# Side-chain replacements in an antibody Fv modelled against acylphosphatase

The target is acylphosphatase from a Flavobacteriales bacterium.

Target sequence: MDKGTVRVIVQGHVQGVGYRQHARDMAVALGLAGRVRNMPNGSVEAEVEGDEKRIHDFVAWCRLGPTQARVDQVSTEPIPFRGYNRFEVDR

Starting Fv, numbered sequentially along each chain (H:, heavy; L:, light; target residues are unprefixed): VH: QVQLVQSGAEVKKPGSSVKVSCKASGGNFDILLISWVRQAPGQGLEWMGWIFISSGPANYAQKFQGRVIITADESSNTAYMELNSLKSEDTAVYYCAKLQFGLKEDGRPLGGQQLPIWGQGTMVTVSS VL: DIVLTQTPLSLPVSLGDQASISCRSSQSLLDEDISDRRHWYLQKPGQSPKLLIYKVSDRHSGVPDRFSGSGSGTDFTLKISRVEAEDLGVYFCSQRQELFRVTFGAGTKLELK

Backbone model:
Amino acid sequence: MDKGTVRVIVQGHVQGVGYRQHARDMAVALGLAGRVRNMPNGSVEAEVEGDEKRIHDFVAWCRLGPTQARVDQVSTEPIPFRGYNRFEVDR
Amino acid sequence: QVQLVQSGAEVKKPGSSVKVSCKASGGNFDILLISWVRQAPGQGLEWMGWIFISSGPANYAQKFQGRVIITADESSNTAYMELNSLKSEDTAVYYCAKLQFGLKEDGRPLGGQQLPIWGQGTMVTVSS
Amino acid sequence: DIVLTQTPLSLPVSLGDQASISCRSSQSLLDEDISDRRHWYLQKPGQSPKLLIYKVSDRHSGVPDRFSGSGSGTDFTLKISRVEAEDLGVYFCSQRQELFRVTFGAGTKLELK
Repeated sequence: MDKGTVRVIVQGHVQGVGYRQHARDMAVALGLAGRVRNMPNGSVEAEVEGDEKRIHDFVAWCRLGPTQARVDQVSTEPIPFRGYNRFEVDR
Repeated sequence: QVQLVQSGAEVKKPGSSVKVSCKASGGNFDILLISWVRQAPGQGLEWMGWIFISSGPANYAQKFQGRVIITADESSNTAYMELNSLKSEDTAVYYCAKLQFGLKEDGRPLGGQQLPIWGQGTMVTVSS
Repeated sequence: DIVLTQTPLSLPVSLGDQASISCRSSQSLLDEDISDRRHWYLQKPGQSPKLLIYKVSDRHSGVPDRFSGSGSGTDFTLKISRVEAEDLGVYFCSQRQELFRVTFGAGTKLELK
């Protein structure tokens, strides 16, 4: 079982549409740890940590988003291990 | 056209186990989460659990925790539900159903994470 | 552990009647996601359940406009303005919970008098 940590940047109409809460729900269901936050430039940033296949499912969901989101682009970047214990929504 | 096709009916003795399969086909699957739901004769619907087919995590209803094992074969897009220590009250039709995320497969909004696609059901009869 | 209480459990009708089915959730939801979690299914005799109404009030593809849904808070309702023979069967309300867990009501059998 391969583990990793990935930064995910989601661009589009993605703030104010419940994106962070739905992302948390998905991450917890997949057994992933990390965090998600709104960025000042209007994007949503997540860091997800755990099983690589589960991270792949999380990223696939990010391209869909919740019903009211318009997702224009999702980019990913492997990052160093962070040691997250749970998945949190940041301010 | 996404379809879920289940394995055939089974007759089992008390104390044995049953394993029902559910194969997803006919679509592009970005995320494939399969729920299992059973229905005893003349009764309502009872959710048993789900699995993410490609990544493997599963979740179980508390009533079935410890007796049900839900697994998947990602290469064939097939989920399996195994129920152990069968009793006569486990006689039921067992359904699989796909949970929908985001847009419908035809691109229309669907939100709400409902179960729009169900398998045909598998009758499991537990009798002496 | 959420309980959905459906009423009535049996609804005898004549063709052309209005029909109304209620569902009450034991969970007191105070956020705007309530509608996003509540759905209706119809199971016709000998068939698998089929999605009828999602998000409280949105008709699934191919569902006639004689079906409507409404609700807020703990309660949601399905109405049929003019019952047709093809509408007979068992109606289930459902609610999605955290971690994509699902609860169903006990069902309402819509049947001819």

All structures and outcomes here are computed predictions, and no binding has been measured.

## Trial 1: H:D30→F and H:I31→Q

In CDR-H1, H:D30 grazes D57, A60 and L64, while H:I31 rests against A60 and W61. For this pair, predicted binding is much lower than for the starting design. The model cannot place the variant reliably. A polar amide may suit the hydrophobic patch poorly, or the added ring may crowd the helix.

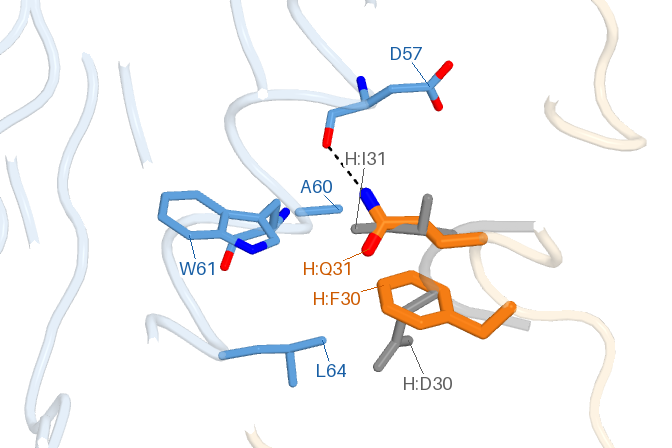
H:D30→F and H:I31→Q near D57, A60, W61 and L64, with old side chains gray, new ones orange and target residues blue. The close-ups each come from a single predicted structure, whose polar contacts are dashed; the text follows the consensus of the predictions, so the two can differ.

## Trial 2: H:S54→R and H:S55→Q

Both CDR-H2 serines hydrogen-bond to D57, and H:S55 also lies against K53 and R54. The variant probably binds far worse than the running best, still the starting design. No dependable pose emerges. Longer side chains may not fit where the short hydroxyls reach D57, and arginine brings positive charge near K53 and R54.

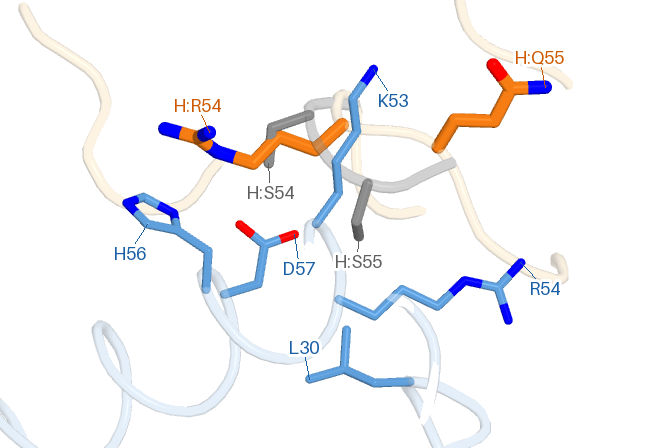
H:S54→R and H:S55→Q beside K53, R54 and D57.

## Trial 3: H:F101→Y and L:F100→N

H:F101 in CDR-H3 contacts M26 and W61, and L:F100 in CDR-L3 contacts M26 and A29. With both replaced, predicted binding worsens sharply. The complex is left unresolved. Each replacement adds polarity around M26, which plausibly favors nonpolar rings.

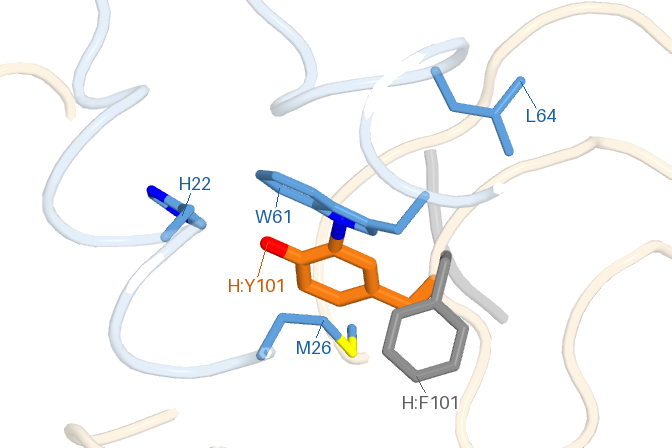
H:F101→Y near H22, M26, W61 and L64.

## Trial 4: H:P57→Y and H:Q113→N

H:P57 in CDR-H2 sits against L30 and R54, and H:Q113 in CDR-H3 brushes H22. For these replacements, computed binding is lower.

H:Y57 keeps the proline's partners and adds A29, while H:N113 has no persistent contact. Elsewhere, L:R96 gains a salt bridge to D25 and H:F52 loses A29. The tyrosine may displace H:F52, but the contacts do not clearly explain the decline.

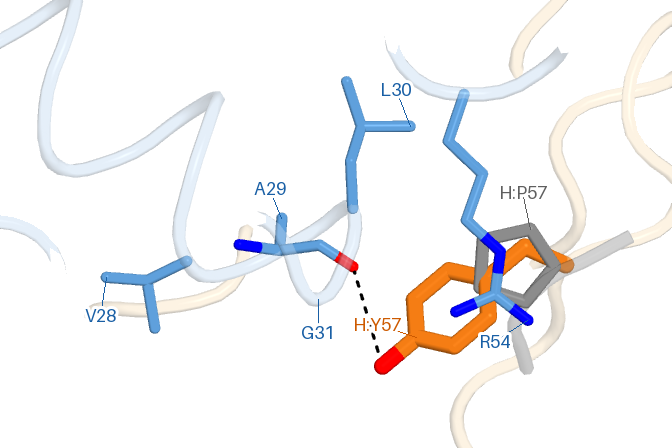
H:P57→Y beside A29, L30 and R54.

## Trial 5: H:F52→I and H:S55→Y

In CDR-H2, H:F52 covers M26, A29 and L30, and H:S55 meets K53, R54 and D57. This variant is expected to bind far worse. Its position on the target is uncertain. Isoleucine may cover too little hydrophobic surface, and tyrosine may be too bulky for the serine's place.

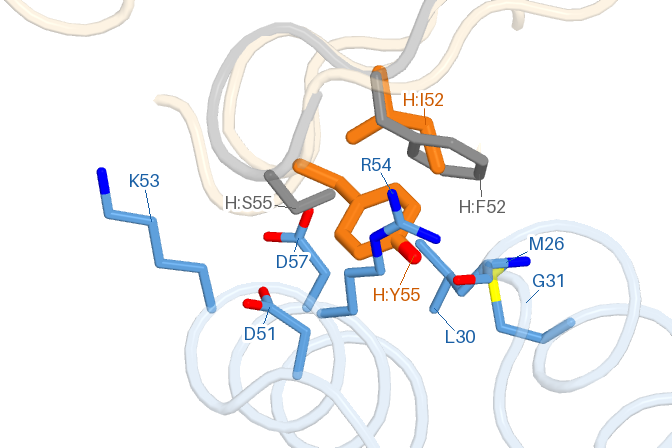
H:F52→I and H:S55→Y laid onto the earlier design's pose, near M26, L30, K53, R54 and D57.

## Trial 6: H:S55→M and H:G102→I

H:S55 hydrogen-bonds to D57, whereas H:G102 in CDR-H3 has no lasting target contact. Here modelled binding falls steeply. No reliable arrangement is found. Methionine lacks the hydroxyl, and a branched residue in place of glycine could distort the loop beside H:F101.

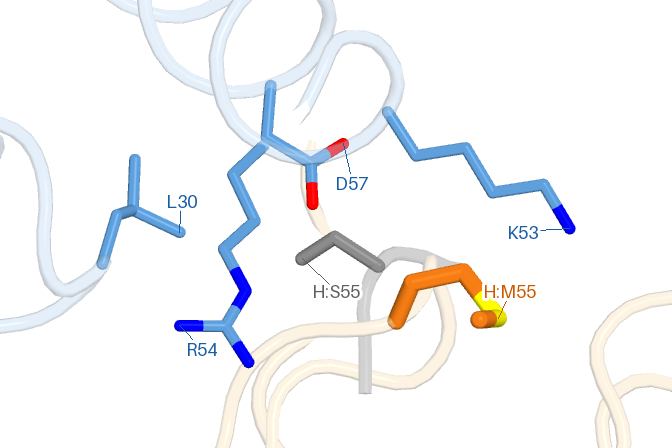
H:S55→M laid onto the earlier design's pose, near K53, R54 and D57.

## Trial 7: H:D30→Y and L:L99→R

H:D30 lightly touches D57, A60 and L64, and L:L99 in CDR-L3 leans on V28 and A29. For this combination, predicted binding is much lower. The model settles on no clear complex. A charge on the small nonpolar patch could be responsible, as could another ring at H:30.

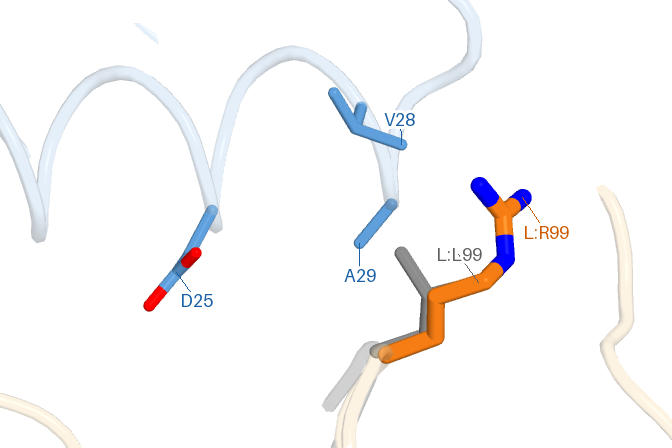
L:L99→R laid onto the earlier design's pose, near D25, V28 and A29.

## Trial 8: H:S55→G and H:G111→D

H:S55 offers its hydroxyl to D57, and the backbone of H:G111 in CDR-H3 hydrogen-bonds to T67. The variant probably binds far worse. Its pose is undetermined. Glycine adds no bulk at H:55, so the missing hydroxyl may matter in itself, although aspartate could also disturb the loop at T67.

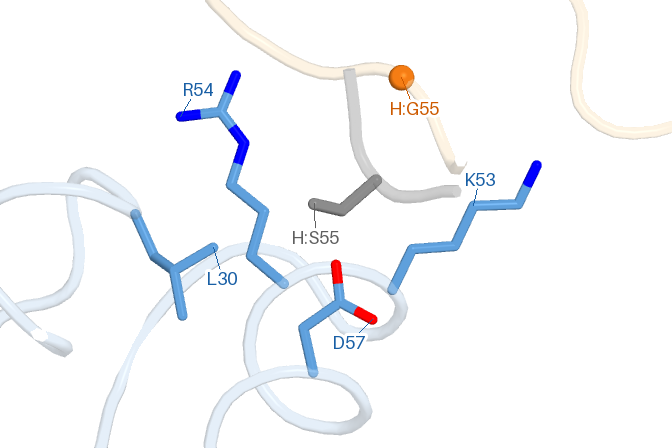
H:S55→G laid onto the earlier design's pose, near K53, R54 and D57.

## Trial 9: H:P109→R and H:Q113→D

In CDR-H3, H:P109 skims T67 and H:Q113 skims H22. With these replacements, predicted binding improves, and the variant becomes the running best.

H:R109 hydrogen-bonds to the backbone of L64, where a helix gives way to a loop. Exposed carbonyls at helix ends are good partners for arginine, which may explain the gain. H:D113 has no stable contact. The L:R96 salt bridge to D25 reappears, but it also accompanied the decline in trial 4.

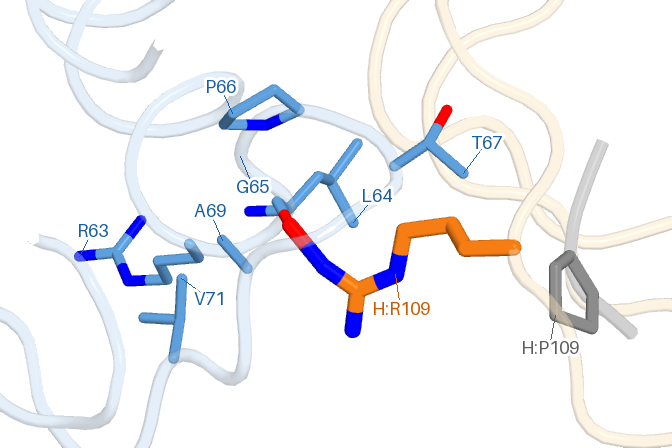
H:P109→R near L64, G65, P66 and T67.

## Trial 10: H:D30→Y and H:F101→I

H:D30 now only grazes A60 and L64, and H:F101 lies against M26 and W61. For this pair, computed binding is far below the running best. No credible pose results. Isoleucine is nonpolar but may not fill the ring's space. Every variant with an aromatic H:30 has fared poorly, though always alongside another replacement.

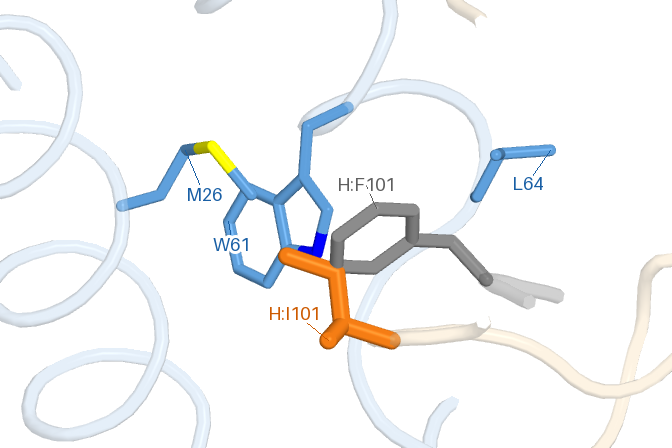
H:F101→I laid onto the earlier design's pose, near M26, W61 and L64.

## Trial 11: H:P116→L and L:L99→Y

H:P116 in CDR-H3 makes no sustained target contact, and L:L99 touches V28. The variant is predicted to bind better, and both replacements enter the running best.

L:Y99 spreads over D25, V28 and A29, hydrogen-bonds to R24, and forms a backbone hydrogen bond with D25. Tyrosine seems to suit this boundary between nonpolar and charged surface. H:L116 stays off the target, but an indirect contribution remains possible.

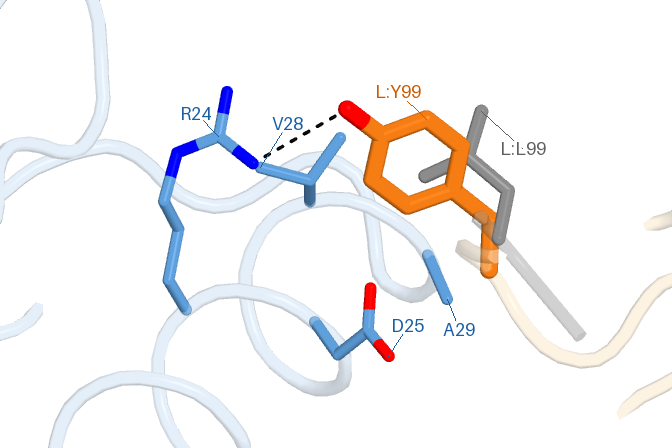
L:L99→Y beside R24, D25, V28 and A29.

## Trial 12: H:D30→S and H:L103→E

H:D30 brushes A60 and L64, while H:L103 in CDR-H3 has no consistent partner. Here modelled binding improves, and both replacements are carried forward.

H:S30 lightly touches D57, A60 and L64, and H:E103 settles against L64, presumably through its methylene groups. H:S55 gains close contact with D57, while L:K55 loses contact with T67. A small neutral residue at H:30 may relieve repulsion from D57 without crowding it, though neither replacement is tested alone.

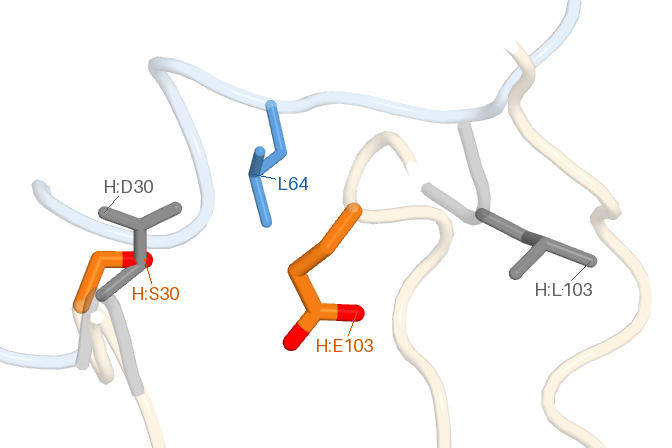
H:D30→S and H:L103→E near L64.

## Trial 13: H:F52→G and L:F100→E

Both phenylalanines contact M26 and A29, and H:F52 also reaches L30. For these replacements, predicted binding is much lower. The model gives no trustworthy placement. Removing one ring and exchanging the other for a charge probably dismantles the hydrophobic center of the interface.

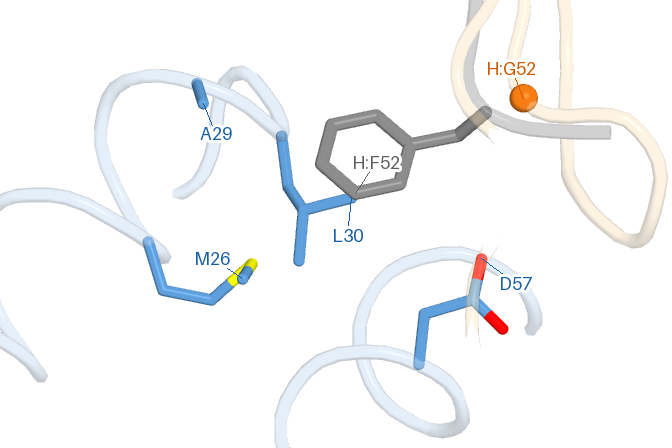
H:F52→G near M26, A29, L30 and D57.

## Trial 14: H:I31→F and L:Y99→F

H:I31 now contacts M26 and D57. L:Y99 hydrogen-bonds to R24 and covers D25, V28 and A29. This variant is expected to bind far worse.

L:F99 retains D25 and V28 but loses R24 and A29, while H:F31 contacts M26, A60 and W61. H:S55 loses its backbone hydrogen bond and close fit to D57, although H:S54 gains a hydrogen bond to D57 and H:R109 one to the A69 backbone. The missing tyrosine hydroxyl, a shift forced by the larger H:31, or both may be responsible.

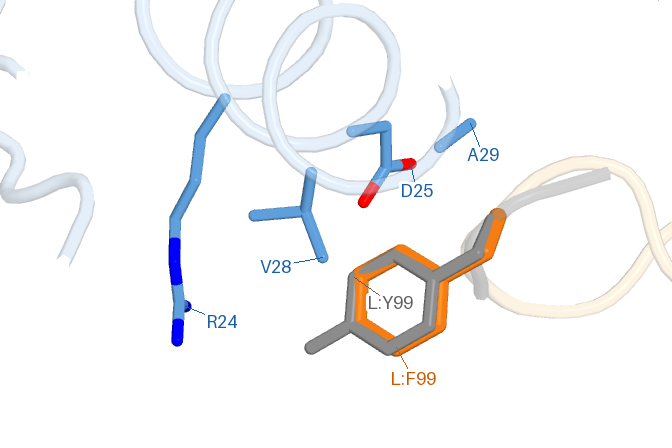
L:Y99→F beside R24, D25, V28 and A29.

## Trial 15: H:F52→I and H:R109→G

H:F52 spans M26, A29 and L30. H:R109 now hydrogen-bonds to the backbone of L64, G65 and P66 and rests on T67. With both replaced, predicted binding worsens.

H:I52 keeps only L30, and H:G109 has no enduring contact. L:Y99 loses A29, and H:S55 fits less closely against D57. New hydrogen bonds from H:S54 to D57 and from the H:S55 backbone to R54, with H:L110 touching T67, apparently do not compensate. This variant retains a pose, hinting that H:S55→Y contributed in trial 5, though the backgrounds differ.

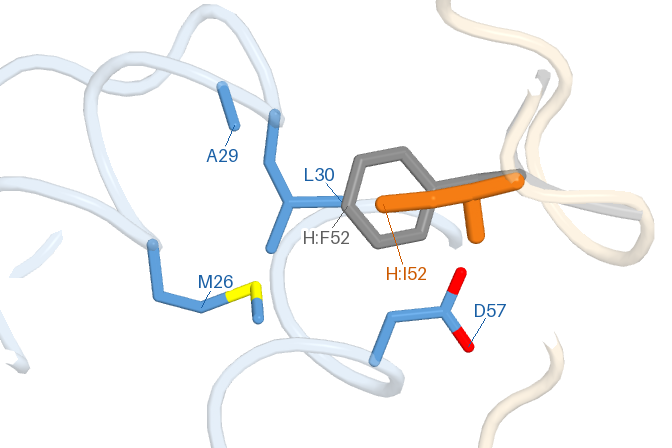
H:F52→I near M26, A29, L30 and D57.

## Final design and target preferences

The best design overall comes from trial 12 and carries H:D30→S, H:L103→E, H:P109→R, H:Q113→D, H:P116→L and L:L99→Y. Its interface is confidently modelled, and its predicted binding is far better than at the start.

Final Fv: VH: QVQLVQSGAEVKKPGSSVKVSCKASGGNFSILLISWVRQAPGQGLEWMGWIFISSGPANYAQKFQGRVIITADESSNTAYMELNSLKSEDTAVYYCAKLQFGEKEDGRRLGGDQLLIWGQGTMVTVSS VL: DIVLTQTPLSLPVSLGDQASISCRSSQSLLDEDISDRRHWYLQKPGQSPKLLIYKVSDRHSGVPDRFSGSGSGTDFTLKISRVEAEDLGVYFCSQRQEYFRVTFGAGTKLELK

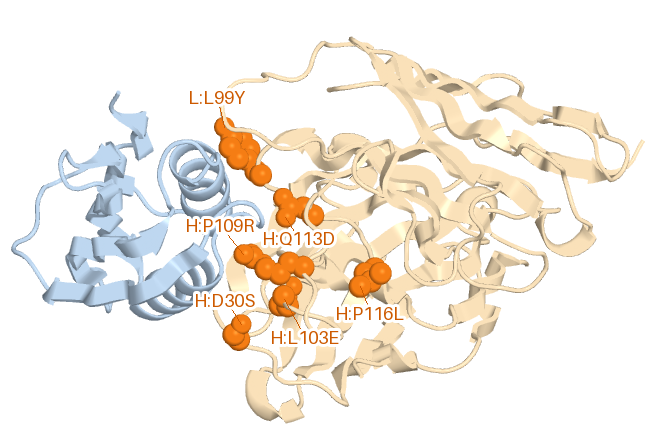
The final complex, with the target pale blue, the binder pale orange and side chains that differ from the start as orange spheres.

Because replacements come in pairs, preferences at single positions are inferences. The predictions favor a hydrophobic center over M26, A29, L30 and W61, supplied by phenylalanines at H:52, H:101 and L:100 and supported by H:I31, H:W50 and H:P57.

Around this center, they favor serine at H:55 for D57, tyrosine at L:99 for R24 and the adjoining helix surface, and arginine at H:109 for the backbone from L64 to P66. A small neutral H:30 and glutamate at H:103 suit the edge near L64. Salt bridges link H:E74 to K53, and L:R37 and L:R96 to D25.

The predictions disfavor shrinking the central rings or making them polar, replacing H:S55 or H:I31, placing an aromatic residue at H:30, and exchanging L:99 for arginine or phenylalanine.